Interviewer: Which surface of the putative bacterial DNA-binding protein YwzG does this nanobody cover?

Target: MSNQSIDRDLKKGSAELLILSLLNGRQRHGYEIGKLIETRSKGALVFRVASLYPLLYKLEDRGWIQGRWVEKPGQRRRRYYRLTAAGRKILAERQVGWAAFVEAIRRITGAEYA

Starting binder: QWQLVESGGGLVQAGGSLRLSCTASGFTISSYGMGWYRQTAGNEREWVAFIDTDGYTAYADSVKGRFTISRDNAKNTVYLQMNSLKPEDTAVYYCAALNLGISFSGEDPDYWGQGTPVTVSS

A model of the two together, with the target as the first chain:
């Protein structure tokens, strides 16, 4: 099993977790999700626009988010997303898994906090 | 060097079909999600279709039912079969190999092709 495949699985899972987290308790359109990742990471992370719609459609097909079209005069339609009940459940489960992963990495690397 | 090259574009009458191909060199597509995008003059590039490494596919509403994306990892190629073409499908079509999800600032970007023009006449 190649290291490239494992690395991509981790990046994809992280992106999904971030998207679900940003939709917890708040409806957002796709552009806003990407922008928030960049601003809240203080520019350390970039969410590539090309990947955004494929991932959002995949999360919606899984039933974890639900989109609706919103039309405003003089603007292109935007698709707003919200978490579903299943999405809130999987978010909670994924947050536990992520916390465990981060702790394991911390223990292996010997990282200490100031 | 890493490269994606699109081919199969051209002029076709409304109602017709075209099959676009996109072949990678310098890297293998097997671990990448692959997408097709299109752009008309004065507009932003628009997502058209996506195929993931596990075979999951998704399509923009405007092309669903008419376009089919597929991949052949052995030939390092992704395809877009375009049926029932309409004049509004006229655009330059781009293939992309996607670094799905997030990346650190300054990481390698997604791989993009040069584009292949498609014109659908009425």
């Amino acid at each position: 099993m190649s290291n490239q495949s494992i690395d991509r699985d981790l990046k994809k899972g992280s992106a999904e977790l971030l998207i679900l987290s940003l939709l917890n308790g708040r409806q957002r359109h796709g552009y806003e999700i990407g922008k928030l990742i960049e601003t809240r990471s203080k520019g350390a992370l970039v969410f590539r626009v090309a990947s955004l719609y494929p991932l959002l459609y995949k999360l919606e097909d899984r039933g974890w988010i639900q989109g609706r079209w919103v039309e405003k005069p003089g603007q292109r339609r935007r698709r707003y997303y919200r978490l579903t009940a299943a999405g809130r459940k999987i978010l909670a489960e994924r947050q536990v898994g992520w916390a465990a992963f981060v702790e394991a990495i911390r223990r292996i690397t010997g990282a200490e906090y100031a | 060097q890493w490269q994606l090259v699109e081919s199969g574009g051209g002029l076709v009458q409304a109602g017709g079909s075209l099959r676009l191909s996109c072949t990678a060199s310098g890297f293998t597509i097997s671990s990448y999600g692959m997408g097709w995008y299109r752009q008309t003059a004065g507009n932003e590039r628009e997502w058209v279709a996506f195929i993931d490494t596990d075979g999951y596919t998704a399509y923009a509403d405007s092309v669903k039912g008419r376009f089919t994306i597929s991949r052949d990892n052995a030939k390092n190629t992704v395809y877009l079969q375009m049926n029932s073409l309409k004049p509004e499908d006229t655009a330059v079509y781009y293939c992309a190999a996607l670094n799905l999800g997030i990346s650190f600032s300054g990481e390698d970007p997604d791989y993009w092709g040069q584009g292949t023009p498609v014109t659908v006449s009425s």

Designer: It covers a helical face and an adjoining loop, where hydrophobic patches lie among lysines and arginines. The structures and the effects of every edit are computed, not measured. Numbering is sequential along each chain, following no antibody scheme.

Interviewer: Suppose the binder's CDR3 gets S to R at position 105 and D to R at 110. The serine's backbone hydrogen-bonds to target A44, and the aspartate grazes target R48. What happens to binding?

Designer: Predicted binding decreases, so the starting design remains the baseline. No reliable pose emerges, though added positive charge may suit this basic surface poorly.

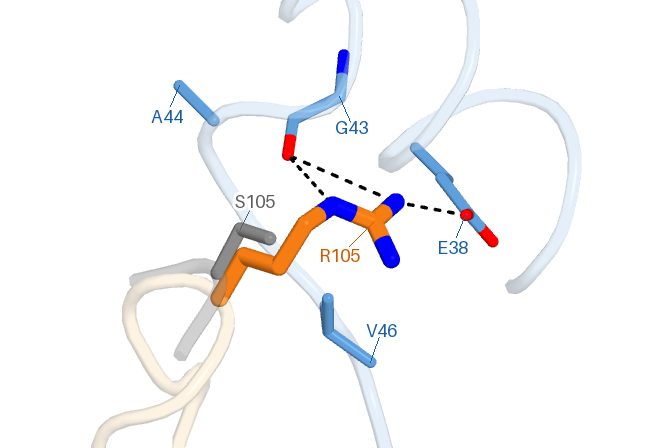
S to R at 105 near target A44 and V46, with the old side chain gray, the new orange and target residues blue. Here and below, any dashes link polar atoms that lie close in one sampled model; some don't hold up in repeat predictions, and the text doesn't count them.

Interviewer: Do N to Q at 99 and I to V at 102 strengthen the hold? Binder N99's backbone bonds to target S51, while I102 nestles among target A15, L18, I37, L45 and F47.

Designer: Yes, predicted binding strengthens, and both join the baseline. Binder V102 still meets target L18, I37 and F47, Q99 makes little contact, and L100 takes over the bond to target S51. The loop may settle better, through either edit.

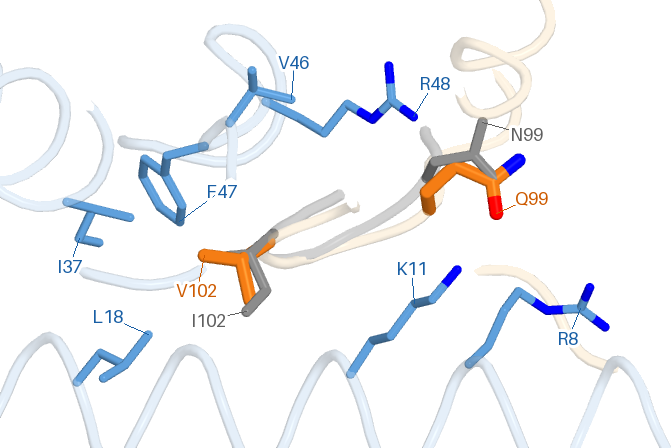
I to V at 102 and N to Q at 99, with target R8, I37 and F47.

Interviewer: Take Y to F at 56, in CDR2, with P to D at 109, in CDR3. The tyrosine hydrogen-bonds to target Y57 and D61, and the proline skims target R48. Is less affinity retained?

Designer: No, it is predicted to hold more, and both are kept. Binder F56 lies against target Y57, K58 and D61, while D109 forms a salt bridge with target R48. Charge pairing plausibly helps, but neither edit is isolated.

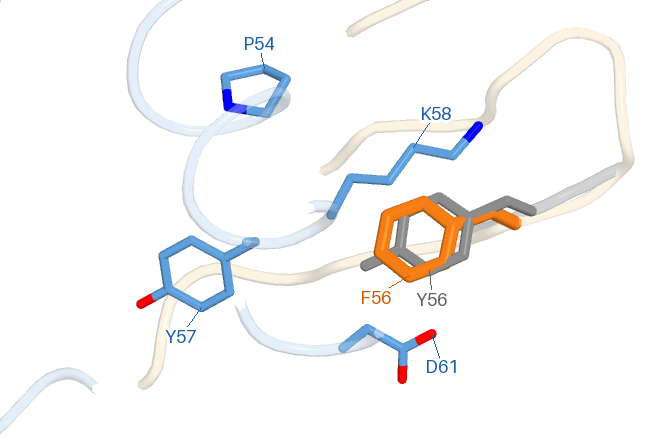
Y to F at 56 beside target Y57, K58 and D61.

Interviewer: What's the verdict on Y to L at 32, in CDR1, with L to F at 100? The tyrosine hydrogen-bonds to target R8, and the leucine touches target K12, S51 and L55.

Designer: Unfavourable, with weaker predicted binding, so neither stays. Both positions keep their packing but lose their hydrogen bonds, to target R8 and S51. The bulkier ring may shift CDR3.

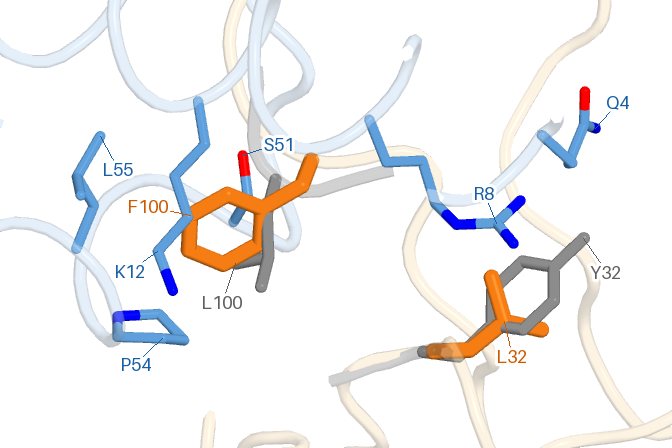
L to F at 100 and Y to L at 32, with target R8, K12 and L55.

Interviewer: Judge S to I at 105, where the backbone pairs with target A44. Does binding drop?

Designer: No, it holds steady in the prediction, and the baseline stands. The isoleucine loses that bond but leans on target V46, perhaps an even trade.

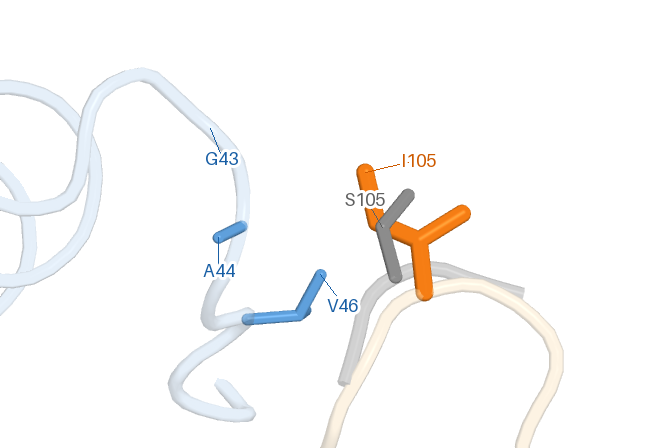
S to I at 105 near target A44 and V46.

Interviewer: Suppose L to F at 98 comes with G to N at 101. The leucine brushes target A50 and S51, the glycine target K11 and A15, among others. What happens?

Designer: Computed binding decreases, and both are dropped. Binder F98 presses on target A50 and S51, and N101 bonds to target K11's backbone, but CDR1 loses its bonds to target R8. Extra bulk may displace the binder.

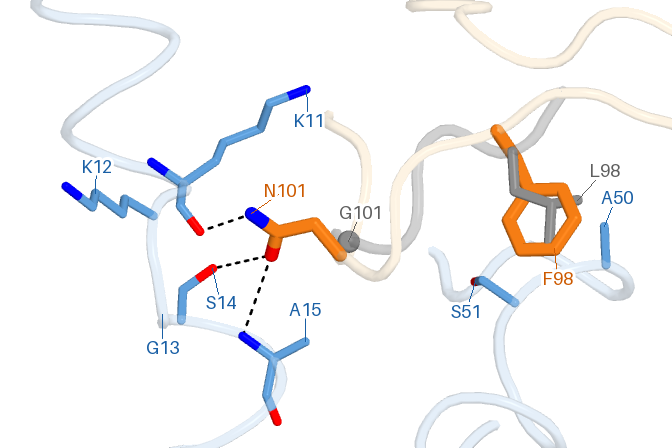
G to N at 101 and L to F at 98, with target K11, A50 and S51.

Interviewer: Does F to L at 50, a CDR2 residue resting on target P54, strengthen the hold?

Designer: No, predicted binding gets weaker, so phenylalanine stays. Leucine still reaches that proline, but other binder residues lose contact with target Y57 and L55. The broad ring probably supports the surrounding packing.

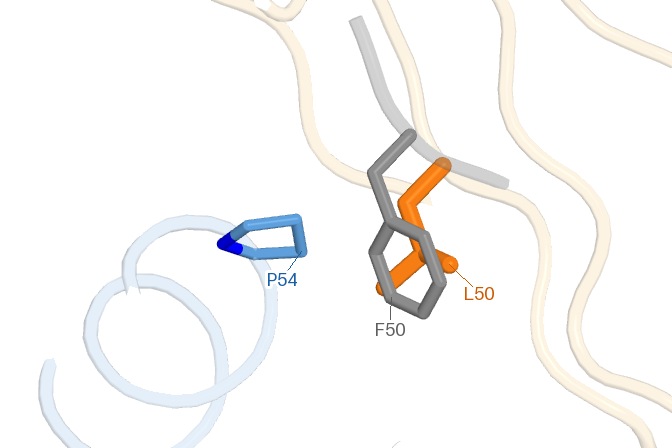
F to L at 50 beside target P54.

Interviewer: With Y to F at 32, removing the hydroxyl from the tyrosine bonded to target R8, is less affinity retained?

Designer: No, predicted affinity is about the same, and the baseline is unchanged. Phenylalanine makes no consistent target contact, suggesting the tyrosine's bond contributes little.

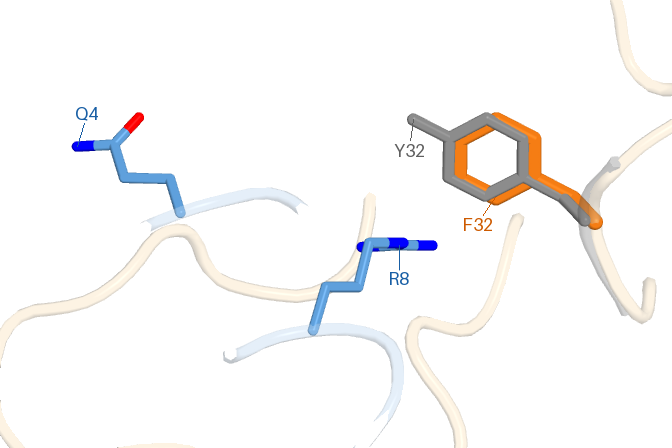
Y to F at 32 near target Q4 and R8.

Interviewer: What's the verdict on F to S at 50 with A to V at 58? The old residues sit against target P54 and Y57, respectively.

Designer: Unfavourable, with far weaker predicted binding, and neither is kept. There is no dependable pose to inspect. Serine may leave a cavity, or valine may crowd target Y57.

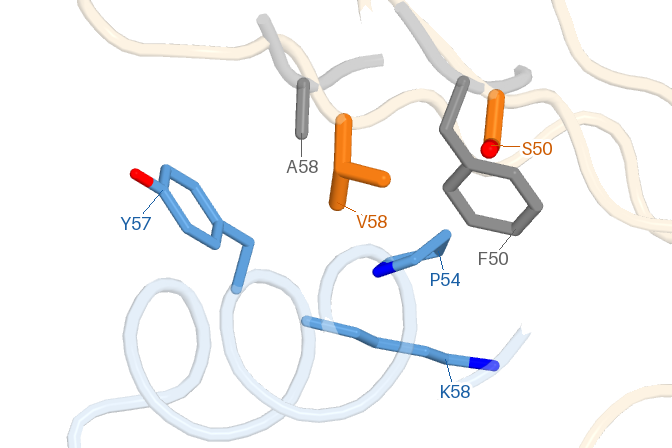
A to V at 58 and F to S at 50, with target P54 and Y57.

Interviewer: Judge S to N at 31, where serine touches target S5 and hydrogen-bonds to target R8. Does binding drop?

Designer: No, modelled binding holds steady, and serine stays. Asparagine keeps the packing and the backbone bond, losing only the side-chain bond, which seems dispensable.

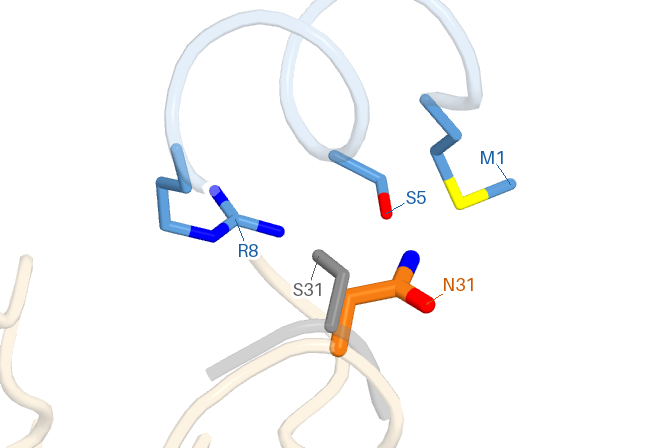
S to N at 31 near target S5 and R8.

Interviewer: Consider L to Q at 98, where leucine lightly touches target A50, S51 and P54. What happens?

Designer: Binding is predicted to decrease, so leucine remains. Glutamine bonds to target A50's backbone, but binder L100 and D108 lose backbone bonds to target S51 and R48. A polar group here may unsettle the loop.

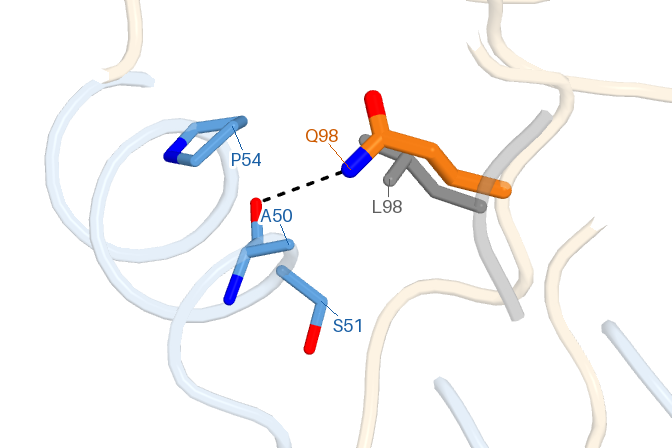
L to Q at 98 beside target A50, S51 and P54.

Interviewer: Do F to Y at 56 and D to Y at 109 strengthen the hold? The phenylalanine contacts target Y57, K58 and D61, and the aspartate pairs with target R48.

Designer: No, predicted binding weakens, and both are discarded. Binder Y56 regains its hydrogen bonds, but Y109 merely rests against target R48. Losing the salt bridge is a plausible cost, though either edit could be responsible.

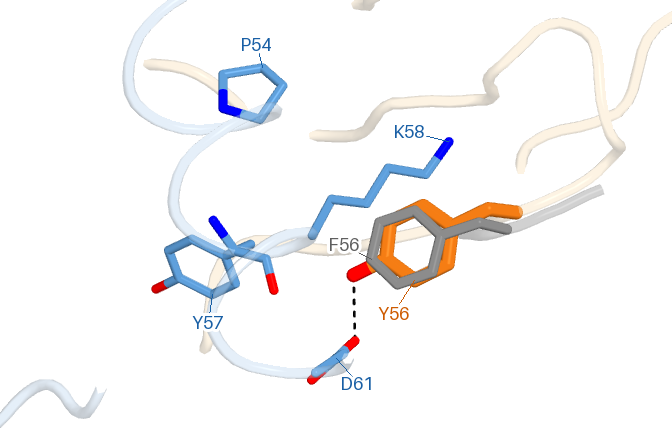
F to Y at 56 beside target Y57, K58 and D61.

Interviewer: Binder D52, in CDR2, forms salt bridges with target K12 and K58. Does D to I at 52 leave less affinity?

Designer: Yes, far less is predicted, so aspartate stays. No convincing pose is found. Isoleucine cannot balance those lysines, so the edit probably removes an electrostatic anchor.

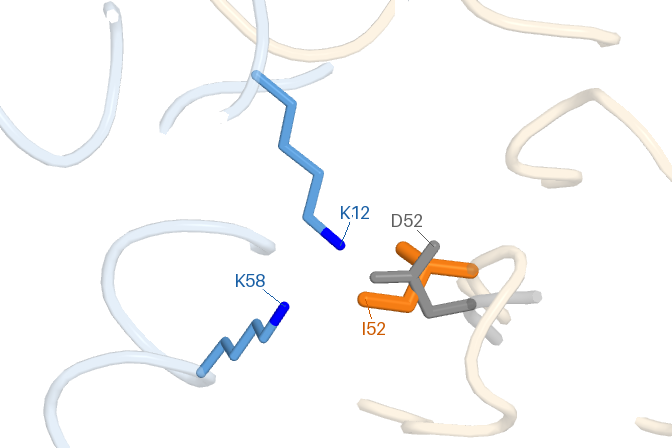
D to I at 52 with target K12 and K58.

Interviewer: What's the verdict on S to Q at 31, replacing the serine that meets target S5 and R8?

Designer: Neutral. Predicted binding is essentially unchanged, and the baseline stands. Glutamine keeps only a hydrogen bond to target R8, again suggesting a tolerant position.

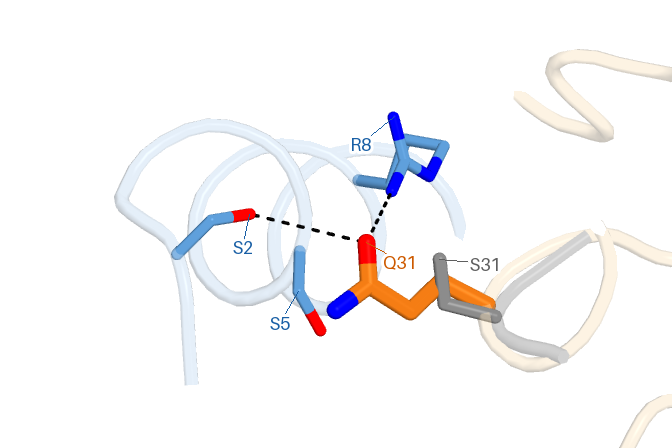
S to Q at 31 near target S5 and R8.

Interviewer: Judge D to I at 110, where aspartate only grazes target R48, A50 and S51. Does binding drop?

Designer: No, predicted binding climbs, and isoleucine enters the baseline. It lies against target R48, and binder L98 closes onto target A50 and S51, although CDR1 loses contacts with target R8. Nonpolar packing likely serves better here than a charge with no salt bridge to the target.

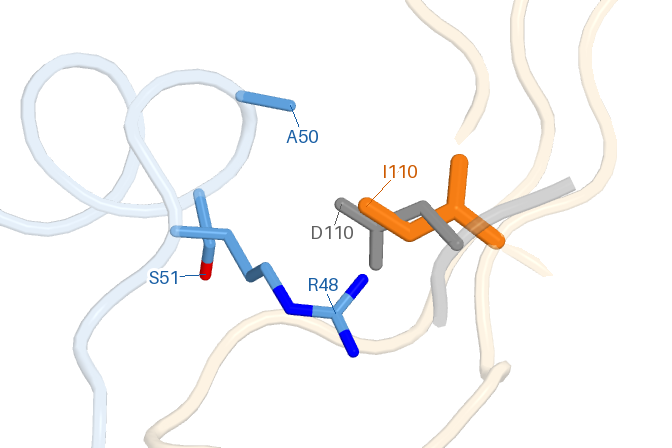
D to I at 110 beside target R48, A50 and S51.

Interviewer: Suppose F to I at 50 accompanies G to N at 101. The ring covers target P54, and the glycine's backbone now bonds to target S51. What happens?

Designer: Predicted binding decreases, and neither is adopted. Binder I50 still touches target P54, while N101 bonds to the backbone of target K11 and A15. These contacts don't explain the decline.

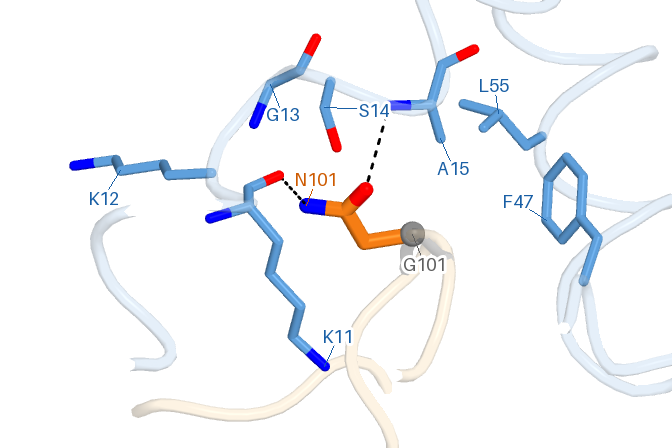
G to N at 101 near target K11 and A15.

Interviewer: Does S to W at 103, whose backbone pairs with target V46, strengthen the hold?

Designer: No, modelled binding gets weaker, so serine remains. Tryptophan reaches target A15, I37, L45 and F47, but binder V102 loses packing there, and the backbone bonds to target V46 and A44 disappear. It probably competes for a patch that is already occupied.

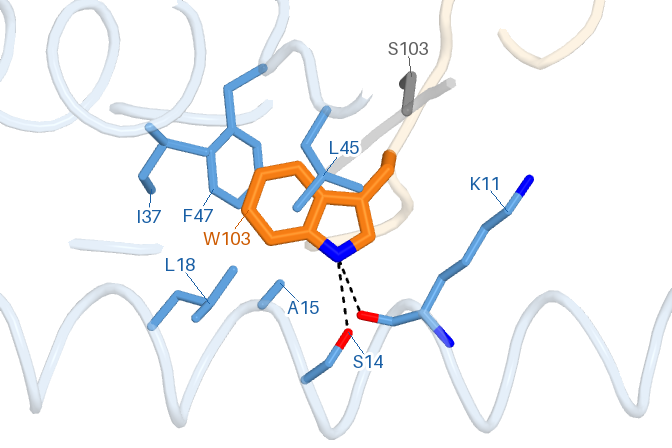
S to W at 103 among target A15, I37, L45 and F47.

Interviewer: Binder F104 leans on target L45. Does F to W at 104 leave less affinity?

Designer: No, expected affinity is about the same, and phenylalanine stays. The larger ring also touches target A44, apparently to little benefit.

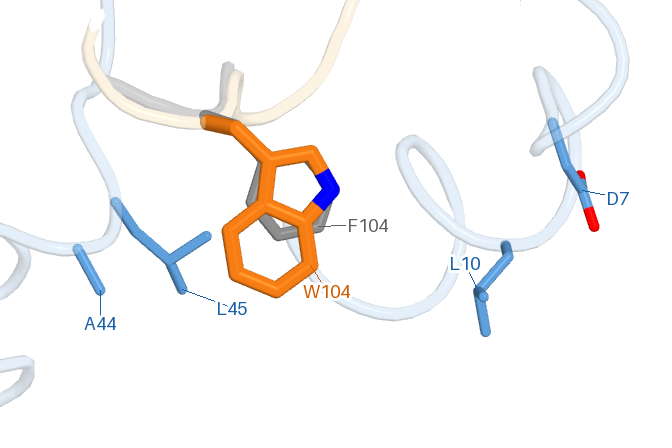
F to W at 104 near target A44 and L45.

Interviewer: Which design comes out best?

Designer: The binder carrying F56, Q99, V102, D109 and I110. It is predicted to bind far better than the start, with moderate confidence in its interface.

Final binder: QWQLVESGGGLVQAGGSLRLSCTASGFTISSYGMGWYRQTAGNEREWVAFIDTDGFTAYADSVKGRFTISRDNAKNTVYLQMNSLKPEDTAVYYCAALQLGVSFSGEDDIYWGQGTPVTVSS

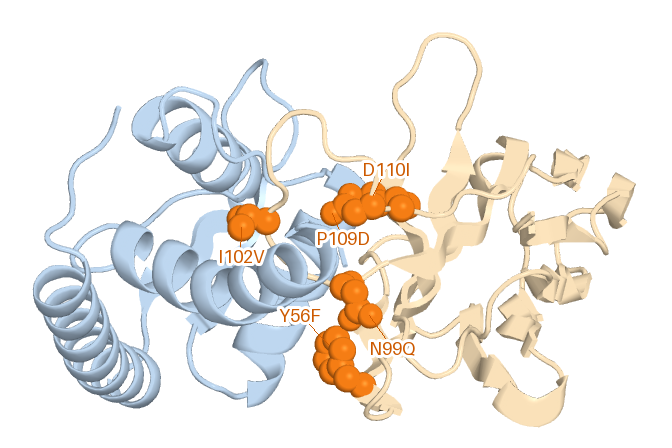
The final complex, with the target pale blue, the binder pale orange and side chains that differ from the start as orange spheres.

Interviewer: What does this target want from a binder?

Designer: The predictions favor acidic side chains facing its basic ones: binder D52 and D54 at target K58, and binder E107 and D109 around target K11 and R48. They favor aromatic cover over target P54 and Y57, supplied by binder W47, F50 and F56. In CDR3, they favor moderately sized nonpolar residues at 98, 100, 102 and 110, with small residues at 101 and 103 and backbone pairing to target A44 and V46. Some of these preferences rest on paired edits or contacts alone.

They argue against removing the charge at 52 or the ring at 50, putting a polar residue at 98, crowding 103, or adding arginines at 105 and 110 together. The single edits at 31, 32, 104 and 105 make little predicted difference, and extra contacts can come at the expense of existing ones.